The starting design was a 64-residue minibinder that laid two helices against its target, a response regulator transcription factor from Actinomycetes. The target sequence shown may be just one domain of that protein.

Target: MELNGRRCHVVSKVLVIEDDQDILGLLECHLNAMGFEVTLAHTAELGLDLARADPPDVVVVDIVLPGRDGRWVIRELRADPSTRRCQIVVTTMLDPDDIGVGDVDAMLLKPFDRAAVRAAMGVAS

Starting design: NSFEYAAKVYLDNFEDAIAEQDPPLARAHYLVLTGLLANHGRMKQVEKARKKHEAHKEEMAGLQ

Predicted structure:
Amino acid sequence: MELNGRRCHVVSKVLVIEDDQDILGLLECHLNAMGFEVTLAHTAELGLDLARADPPDVVVVDIVLPGRDGRWVIRELRADPSTRRCQIVVTTMLDPDDIGVGDVDAMLLKPFDRAAVRAAMGVAS
Amino acid sequence: NSFEYAAKVYLDNFEDAIAEQDPPLARAHYLVLTGLLANHGRMKQVEKARKKHEAHKEEMAGLQ
């Protein structure tokens, strides 16, 4: 608990942007168990709309998405004052060295387990 | 090989969720695991996982 004159939020909001329904379900399960309030989006466009409508504390975004990919989402989140402060966790099967993930707060490499999800969320929060 | 590593991680997680008697987590891992296996044509392994998941669900129903 940080002592900077304010208490931490009781519940942090997480938006997960991932096109694989099974991965979405797995992330939701882990994040719910950690006490987060989770919103799911299966496309980049839906995810960005949801984030703008109700800015989350954390966005978990897959880099590889059909159509507009996760890099586009990150750029749009950072460009909009209402979402630019969101913490961003990138999830991917890709080698971190190959994807050039600048301006993000944590990475969650697939495959992941409970400990990896916890670690990524801890760095991002 | 990245497929073999991923399958091992998700299988281990699936078995851990079963051992912890956590049906929502076991189901979530079951779906991810079997999707990965099926996409790589590993249908014998899919069937093994399905049977293990069914046995887990029956065991949990018996506890209720």
């Amino acid at each position: 608990m940080e002592l900077n004159g304010r208490r931490c939020h009781v519940v942090s909001k997480v938006l997960v942007i991932e096109d694989d329904q099974d991965i979405l379900g797995l992330l939701e399960c882990h994040l719910n168990a950690m006490g987060f309030e989770v919103t799911l989006a299966h496309t980049a466009e839906l995810g960005l709309d949801l984030a703008r409508a109700d800015p989350p504390d954390v966005v978990v975004v897959d880099i590889v998405l059909p159509g507009r990919d996760g890099r586009w989402v990150i750029r749009e989140l950072r460009a909009d004052p209402s979402t630019r402060r969101c913490q961003i966790v990138v999830t991917t099967m890709l080698d971190p060295d190959d994807i050039g993930v600048g301006d993000v707060d944590a990475m969650l490499l697939k495959p992941f387990d409970r400990a990896a999800v916890r670690a990524a969320m801890g760095v991002a929060s | 090989n990245s497929f073999e590593y991923a399958a091992k991680v998700y299988l281990d997680n699936f078995e851990d969720a079963i051992a912890e008697q956590d049906p929502p987590l076991a189901r979530a891992h079951y779906l991810v695991l079997t999707g990965l296996l099926a996409n790589h044509g590993r249908m014998k392994q899919v069937e093994k996982a399905r049977k293990k998941h069914e046995a887990h669900k029956e065991e949990m129903a018996g506890l209720q």

All structures and binding effects here were computed, and would need experiments to confirm them.

On the binder's first helix, Tyr5, Ala6, Val9 and Tyr10 gathered around Pro111 in a target loop. Binder Asn13 hydrogen-bonded to the backbone of target Phe112 and rested against Asp113, while binder Glu20 formed a salt bridge with target Arg114. On the second helix, Leu25, Ala28, His29, Leu31 and Val32 covered a helical stretch of the target presenting Asp22, Ile23, Leu26 and Cys29. Each trial made one substitution in the best design so far.

When A28I was introduced into the starting design, predicted binding declined sharply. Binder Ala28 had nestled against target Leu26 and Cys29, and with isoleucine there the complex could not be modelled reliably. A branched side chain probably needed more room than the helices left between them.

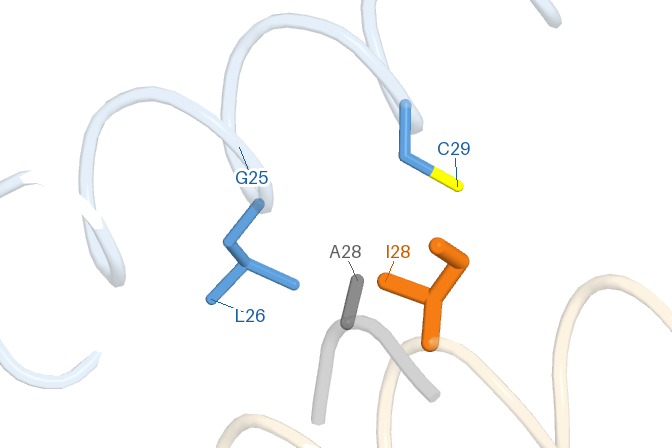
A28I beside target Gly25, Leu26 and Cys29, with the old side chain in gray, the new one in orange and target residues in blue. Dashes in these pictures mark polar contacts in a single prediction; only those that persist from model to model count as bonds in the text.

The next trial tried E20M, and modelled binding dropped steeply. Methionine has no charge with which to replace the salt bridge from binder Glu20 to target Arg114. No dependable bound structure emerged, suggesting that this pairing helped anchor the first helix.

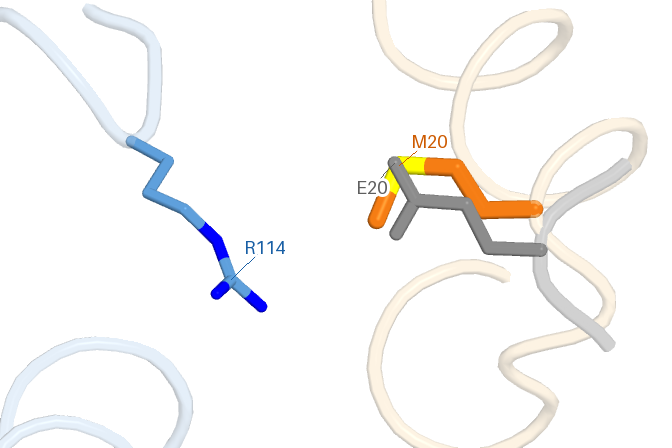
E20M on the binder, shown with target Arg114.

Versus the starting design, the A28V variant was predicted to be a much weaker binder, and its placement was uncertain. Valine is smaller than isoleucine but also branches close to the backbone. The space against target Leu26 and Cys29 seemed to suit alanine's lone methyl group, though alanine's greater preference for helices may have mattered too.

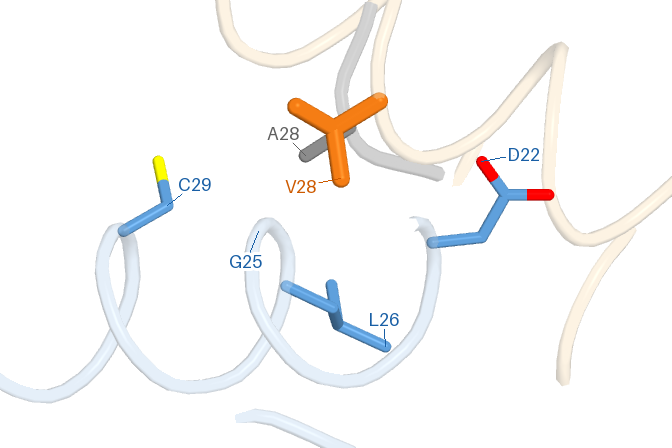
A28V among target Asp22, Gly25, Leu26 and Cys29.

With V32H in place, computed binding fell a long way. Binder Val32 had touched target Asp22, Ile23 and Leu26, whereas the histidine variant found no convincing fit. A larger, more polar ring was probably a poor match for the greasy isoleucine and leucine.

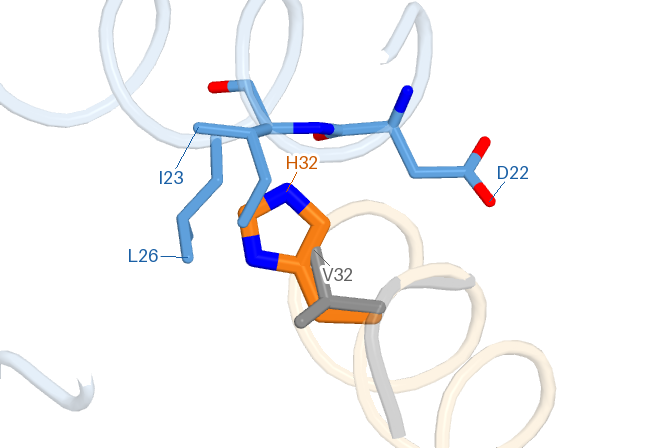
V32H laid onto the earlier design's pose, with target Asp22, Ile23 and Leu26.

Trying Y10F brought a large drop in predicted binding. Binder Tyr10 had leaned on target Pro111, and removing only its hydroxyl left the bound arrangement in doubt. Phenylalanine keeps the aromatic ring, so that packing contact alone did not explain the loss.

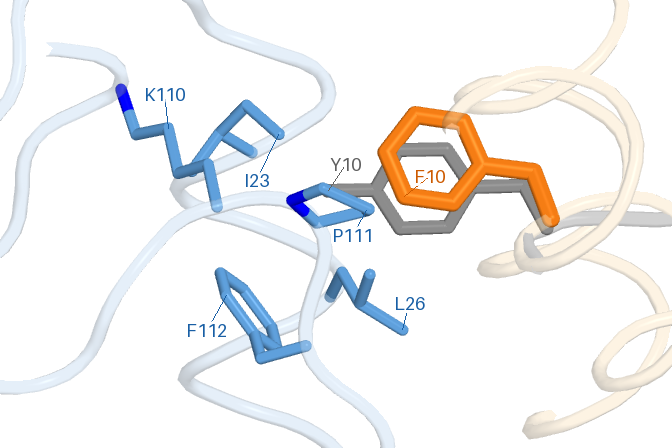
Y10F overlaid on the earlier design's pose, near target Lys110, Pro111 and Phe112.

Compared with the starting design, the E20K variant was expected to bind far more weakly. The substitution put a positive charge where glutamate had paired with the positive target Arg114, and no trustworthy complex resulted. An attraction had probably become a repulsion.

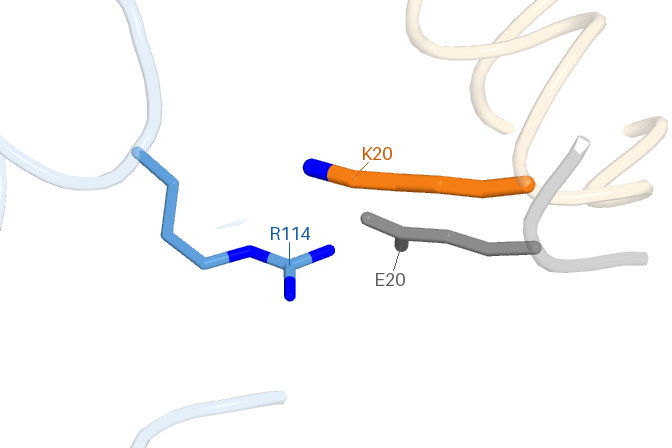
E20K in the starting design, shown with target Arg114.

When L25R was introduced, modelled binding declined severely. Binder Leu25 had lain against target Cys29, and the arginine variant could not be placed with confidence. Cysteine is fairly nonpolar, so a leucine probably made a better neighbour than a long, charged side chain that prefers water.

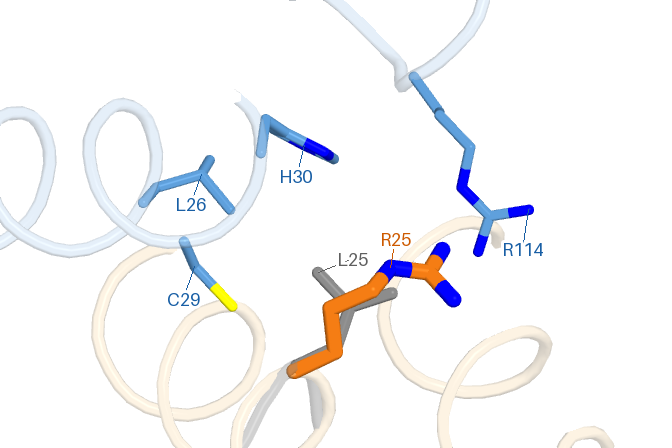
L25R laid onto the earlier design's pose, with target Leu26, Cys29, His30 and Arg114.

P24I was tried next, and predicted binding dropped, though less drastically. Binder Pro24 had only grazed target Cys29, yet the isoleucine variant lacked a well-defined position on the target. So slight a contact explained little, and the effect may have come through the binder's own second helix.

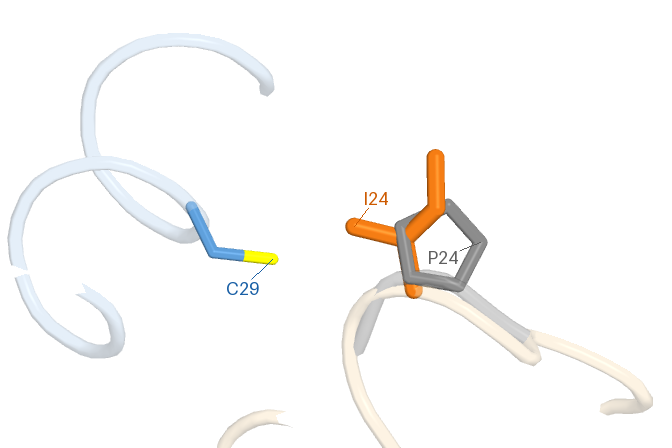
P24I on the binder, next to target Cys29.

Against the starting design, the E20Q variant was computed to be much the weaker binder, with no reliable bound structure. Glutamine keeps roughly the shape of glutamate and can still form hydrogen bonds, but it is neutral. Together with methionine and lysine, it pointed to the negative charge as the feature that mattered opposite target Arg114.

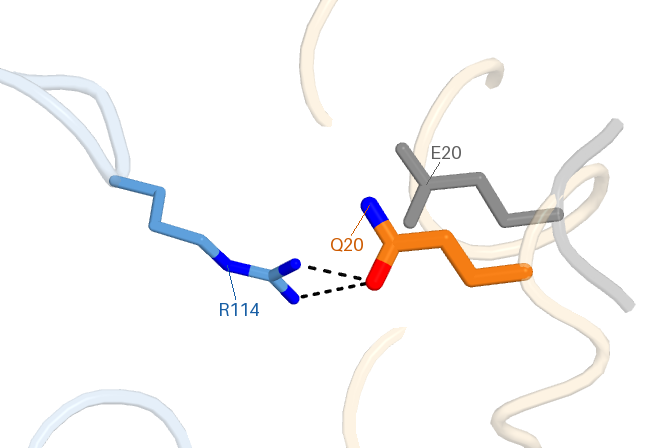
E20Q on the binder, shown with target Arg114.

When S2R went into the starting design, predicted binding improved. Neither serine nor arginine at this spot, early in the first helix, held a steady contact with the target, so the contacts offered no explanation. The substitution was carried forward, and this variant became the best design so far.

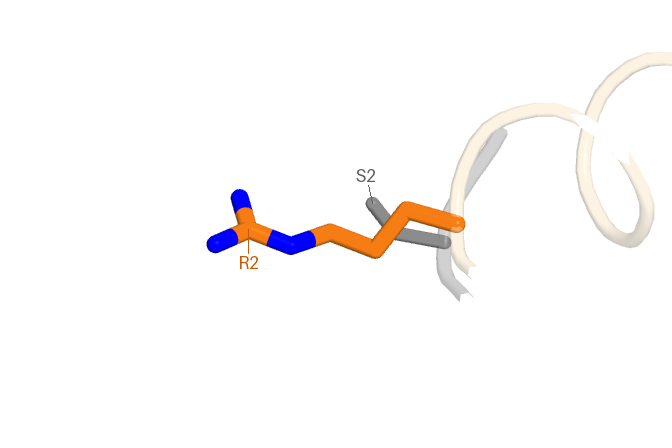
S2R on the binder, with no target residue close enough to draw.

L31M was tried on top of S2R, and modelled binding held steady. Methionine rested on target Asp22 as leucine had. Elsewhere, binder Arg2 gained a hydrogen bond to the backbone of target Met93, but with no clear overall benefit, Leu31 stayed.

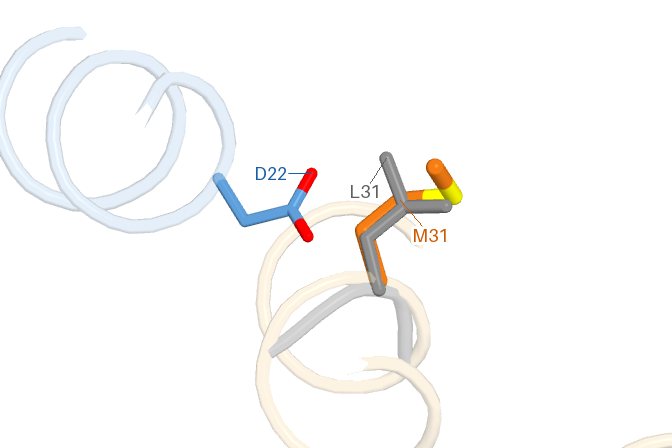
L31M on the binder, beside target Asp22.

Versus the best design so far, a variant adding E20K to S2R was predicted to bind far more weakly. Once again, replacing the glutamate that paired with target Arg114 left no credible complex. Whatever binder Arg2 contributed, it apparently could not offset the reversed charge.

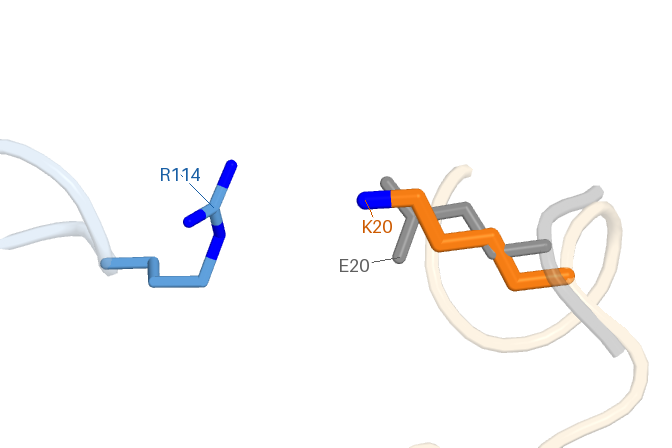
E20K in the design carrying S2R, shown with target Arg114.

When V9A was introduced, computed binding declined steeply. Binder Val9 belonged to the cluster around target Pro111, and trimming it left the docking uncertain. Alanine was probably too short to cover the proline's nonpolar ring from this position.

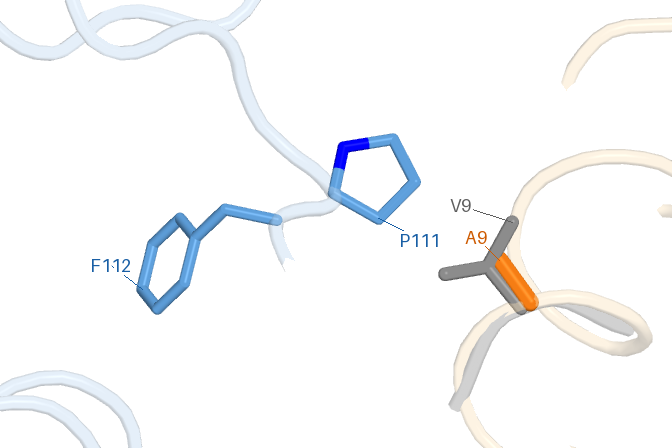
V9A near target Pro111 and Phe112.

Trying V32G sent predicted binding sharply down. Glycine removed the side chain that had met target Asp22, Ile23 and Leu26, and no clear binding arrangement remained. Lost packing was a likely cause, perhaps compounded by glycine's tendency to loosen a helix.

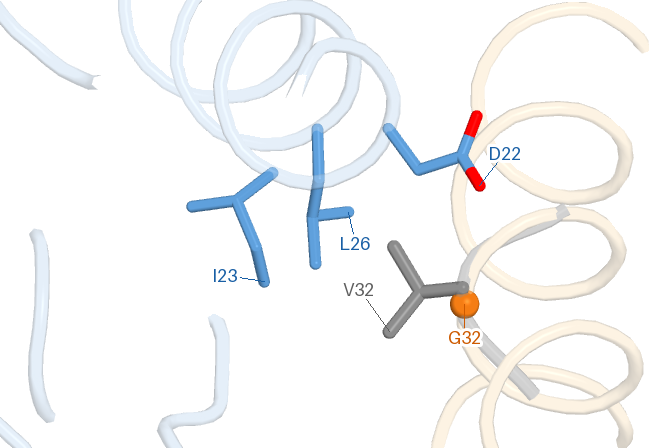
V32G overlaid on the earlier design's pose, with target Asp22, Ile23 and Leu26.

Relative to the best design so far, the N13D variant was expected to be a much weaker binder. Binder Asn13 had hydrogen-bonded to the backbone of target Phe112 while touching Asp113. Aspartate bonded to the backbone of target Arg114 instead and still lay against Asp113, bringing two negative charges together. Their repulsion probably outweighed the replacement bond.

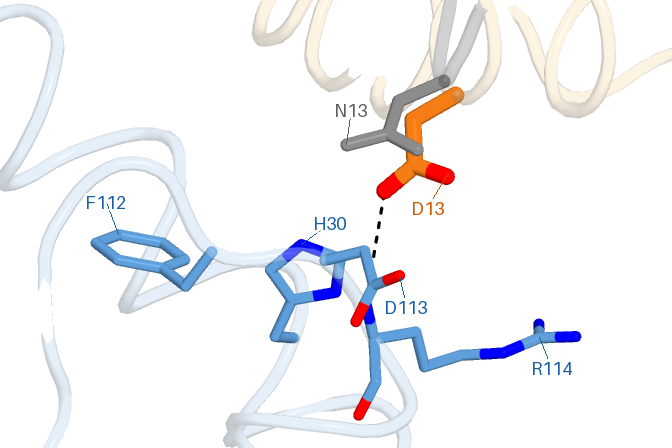
N13D among target His30, Phe112, Asp113 and Arg114.

With V32Y introduced, modelled binding fell heavily. Tyrosine was probably too bulky for the spot valine had filled against target Asp22, Ile23 and Leu26, and the variant could not be positioned reliably. Alongside histidine and glycine, it suggested that this site called for a compact, nonpolar side chain.

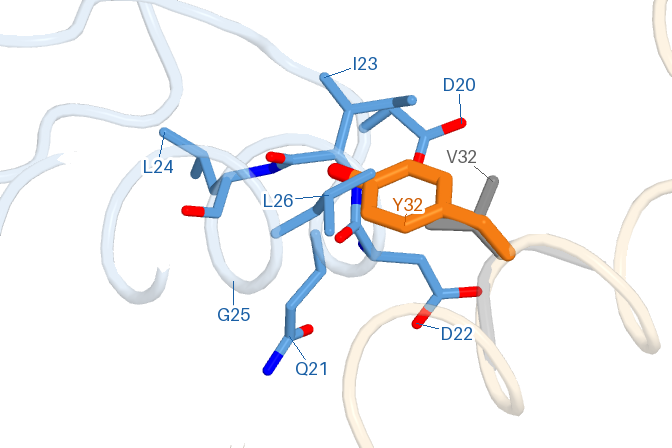
V32Y laid onto the earlier design's pose, with target residues Asp20 through Leu26.

P24D was tried, and predicted binding rose. Aspartate only brushed target Cys29, as proline had. Binder Arg2 gained its hydrogen bond to the backbone of target Met93, but that bond had also appeared with L31M to no clear advantage, so the contacts left the gain unexplained. Given the isoleucine result, this fringe position may favor a small, polar residue. P24D joined S2R in the best design so far.

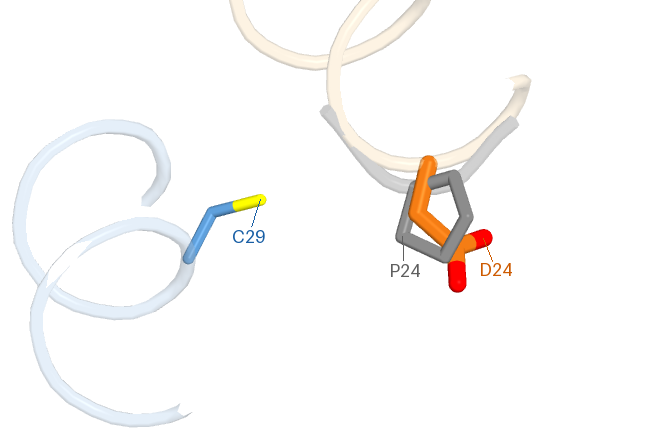
P24D on the binder, next to target Cys29.

Versus that S2R+P24D design, the H29Y variant was predicted to be a far stronger binder. Binder His29 had touched target Leu26. Tyrosine kept that contact and also reached target His30, both packing against it and hydrogen-bonding to it. Binder Asn13 lost its bond to target Phe112, and binder Ala28 its contact with target Cys29, but the longer aromatic side chain apparently more than repaid those losses. H29Y was carried forward.

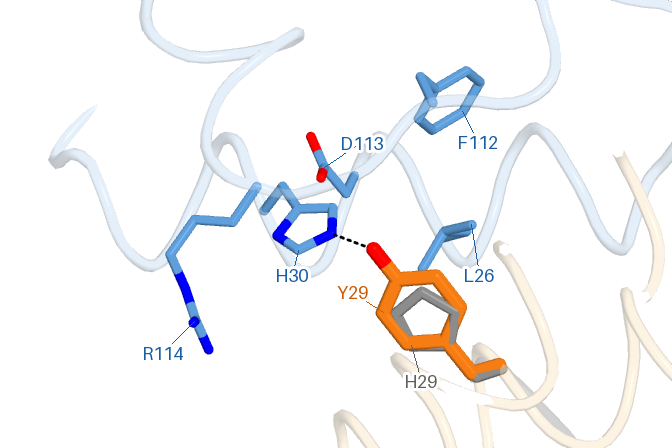
H29Y with target Leu26, His30, Phe112, Asp113 and Arg114.

When L31F was introduced into the best design so far, computed binding stayed about level. Phenylalanine lay against target Asp22, just as leucine and methionine had. A charged aspartate probably offered little reward for extra nonpolar surface, and Leu31 was retained.

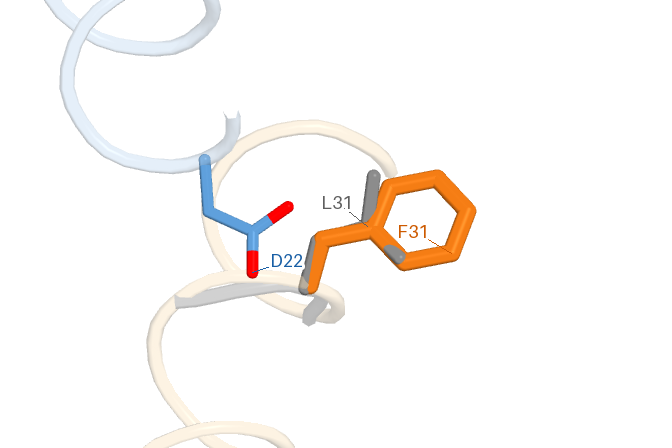
L31F on the binder, beside target Asp22.

The best design overall was S2R+P24D+H29Y, which had a confidently modelled interface and was predicted to bind far better than the starting design.

Final design: NRFEYAAKVYLDNFEDAIAEQDPDLARAYYLVLTGLLANHGRMKQVEKARKKHEAHKEEMAGLQ

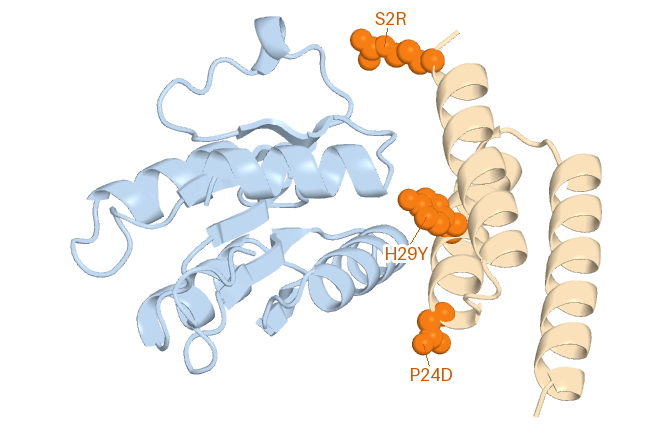
The whole final complex, with the target in pale blue, the binder in pale orange and the side chains that differ from the start as orange spheres.

For this target, the predictions favored a binder that covered both the Pro111 loop and the helix bearing Leu26. On the binder's first helix, that meant Tyr5, Ala6, Val9 and Tyr10 around the proline, although only the last two were varied. Shortening Val9 or removing the hydroxyl of Tyr10 was costly. Binder position 20 appeared to need a negative charge opposite target Arg114, whereas position 13 did better without one beside target Asp113. Arginine was preferred to serine at binder position 2, and in the final model it reached the backbone of target Met93.

On the second helix, the predictions favored closely matched sizes: a nonpolar Leu25 against target Cys29 and His30, a small Ala28 against target Leu26, and a compact Val32 against target Asp22, Ile23 and Leu26. The largest predicted gain came from tyrosine at binder position 29, which combined aromatic packing with a hydrogen bond to target His30. Aspartate suited binder position 24, where isoleucine did not, and position 31 accepted leucine, methionine or phenylalanine. The main things to avoid on this helix were arginine at 25, branched side chains at 28, and either a bulky ring or glycine at 32.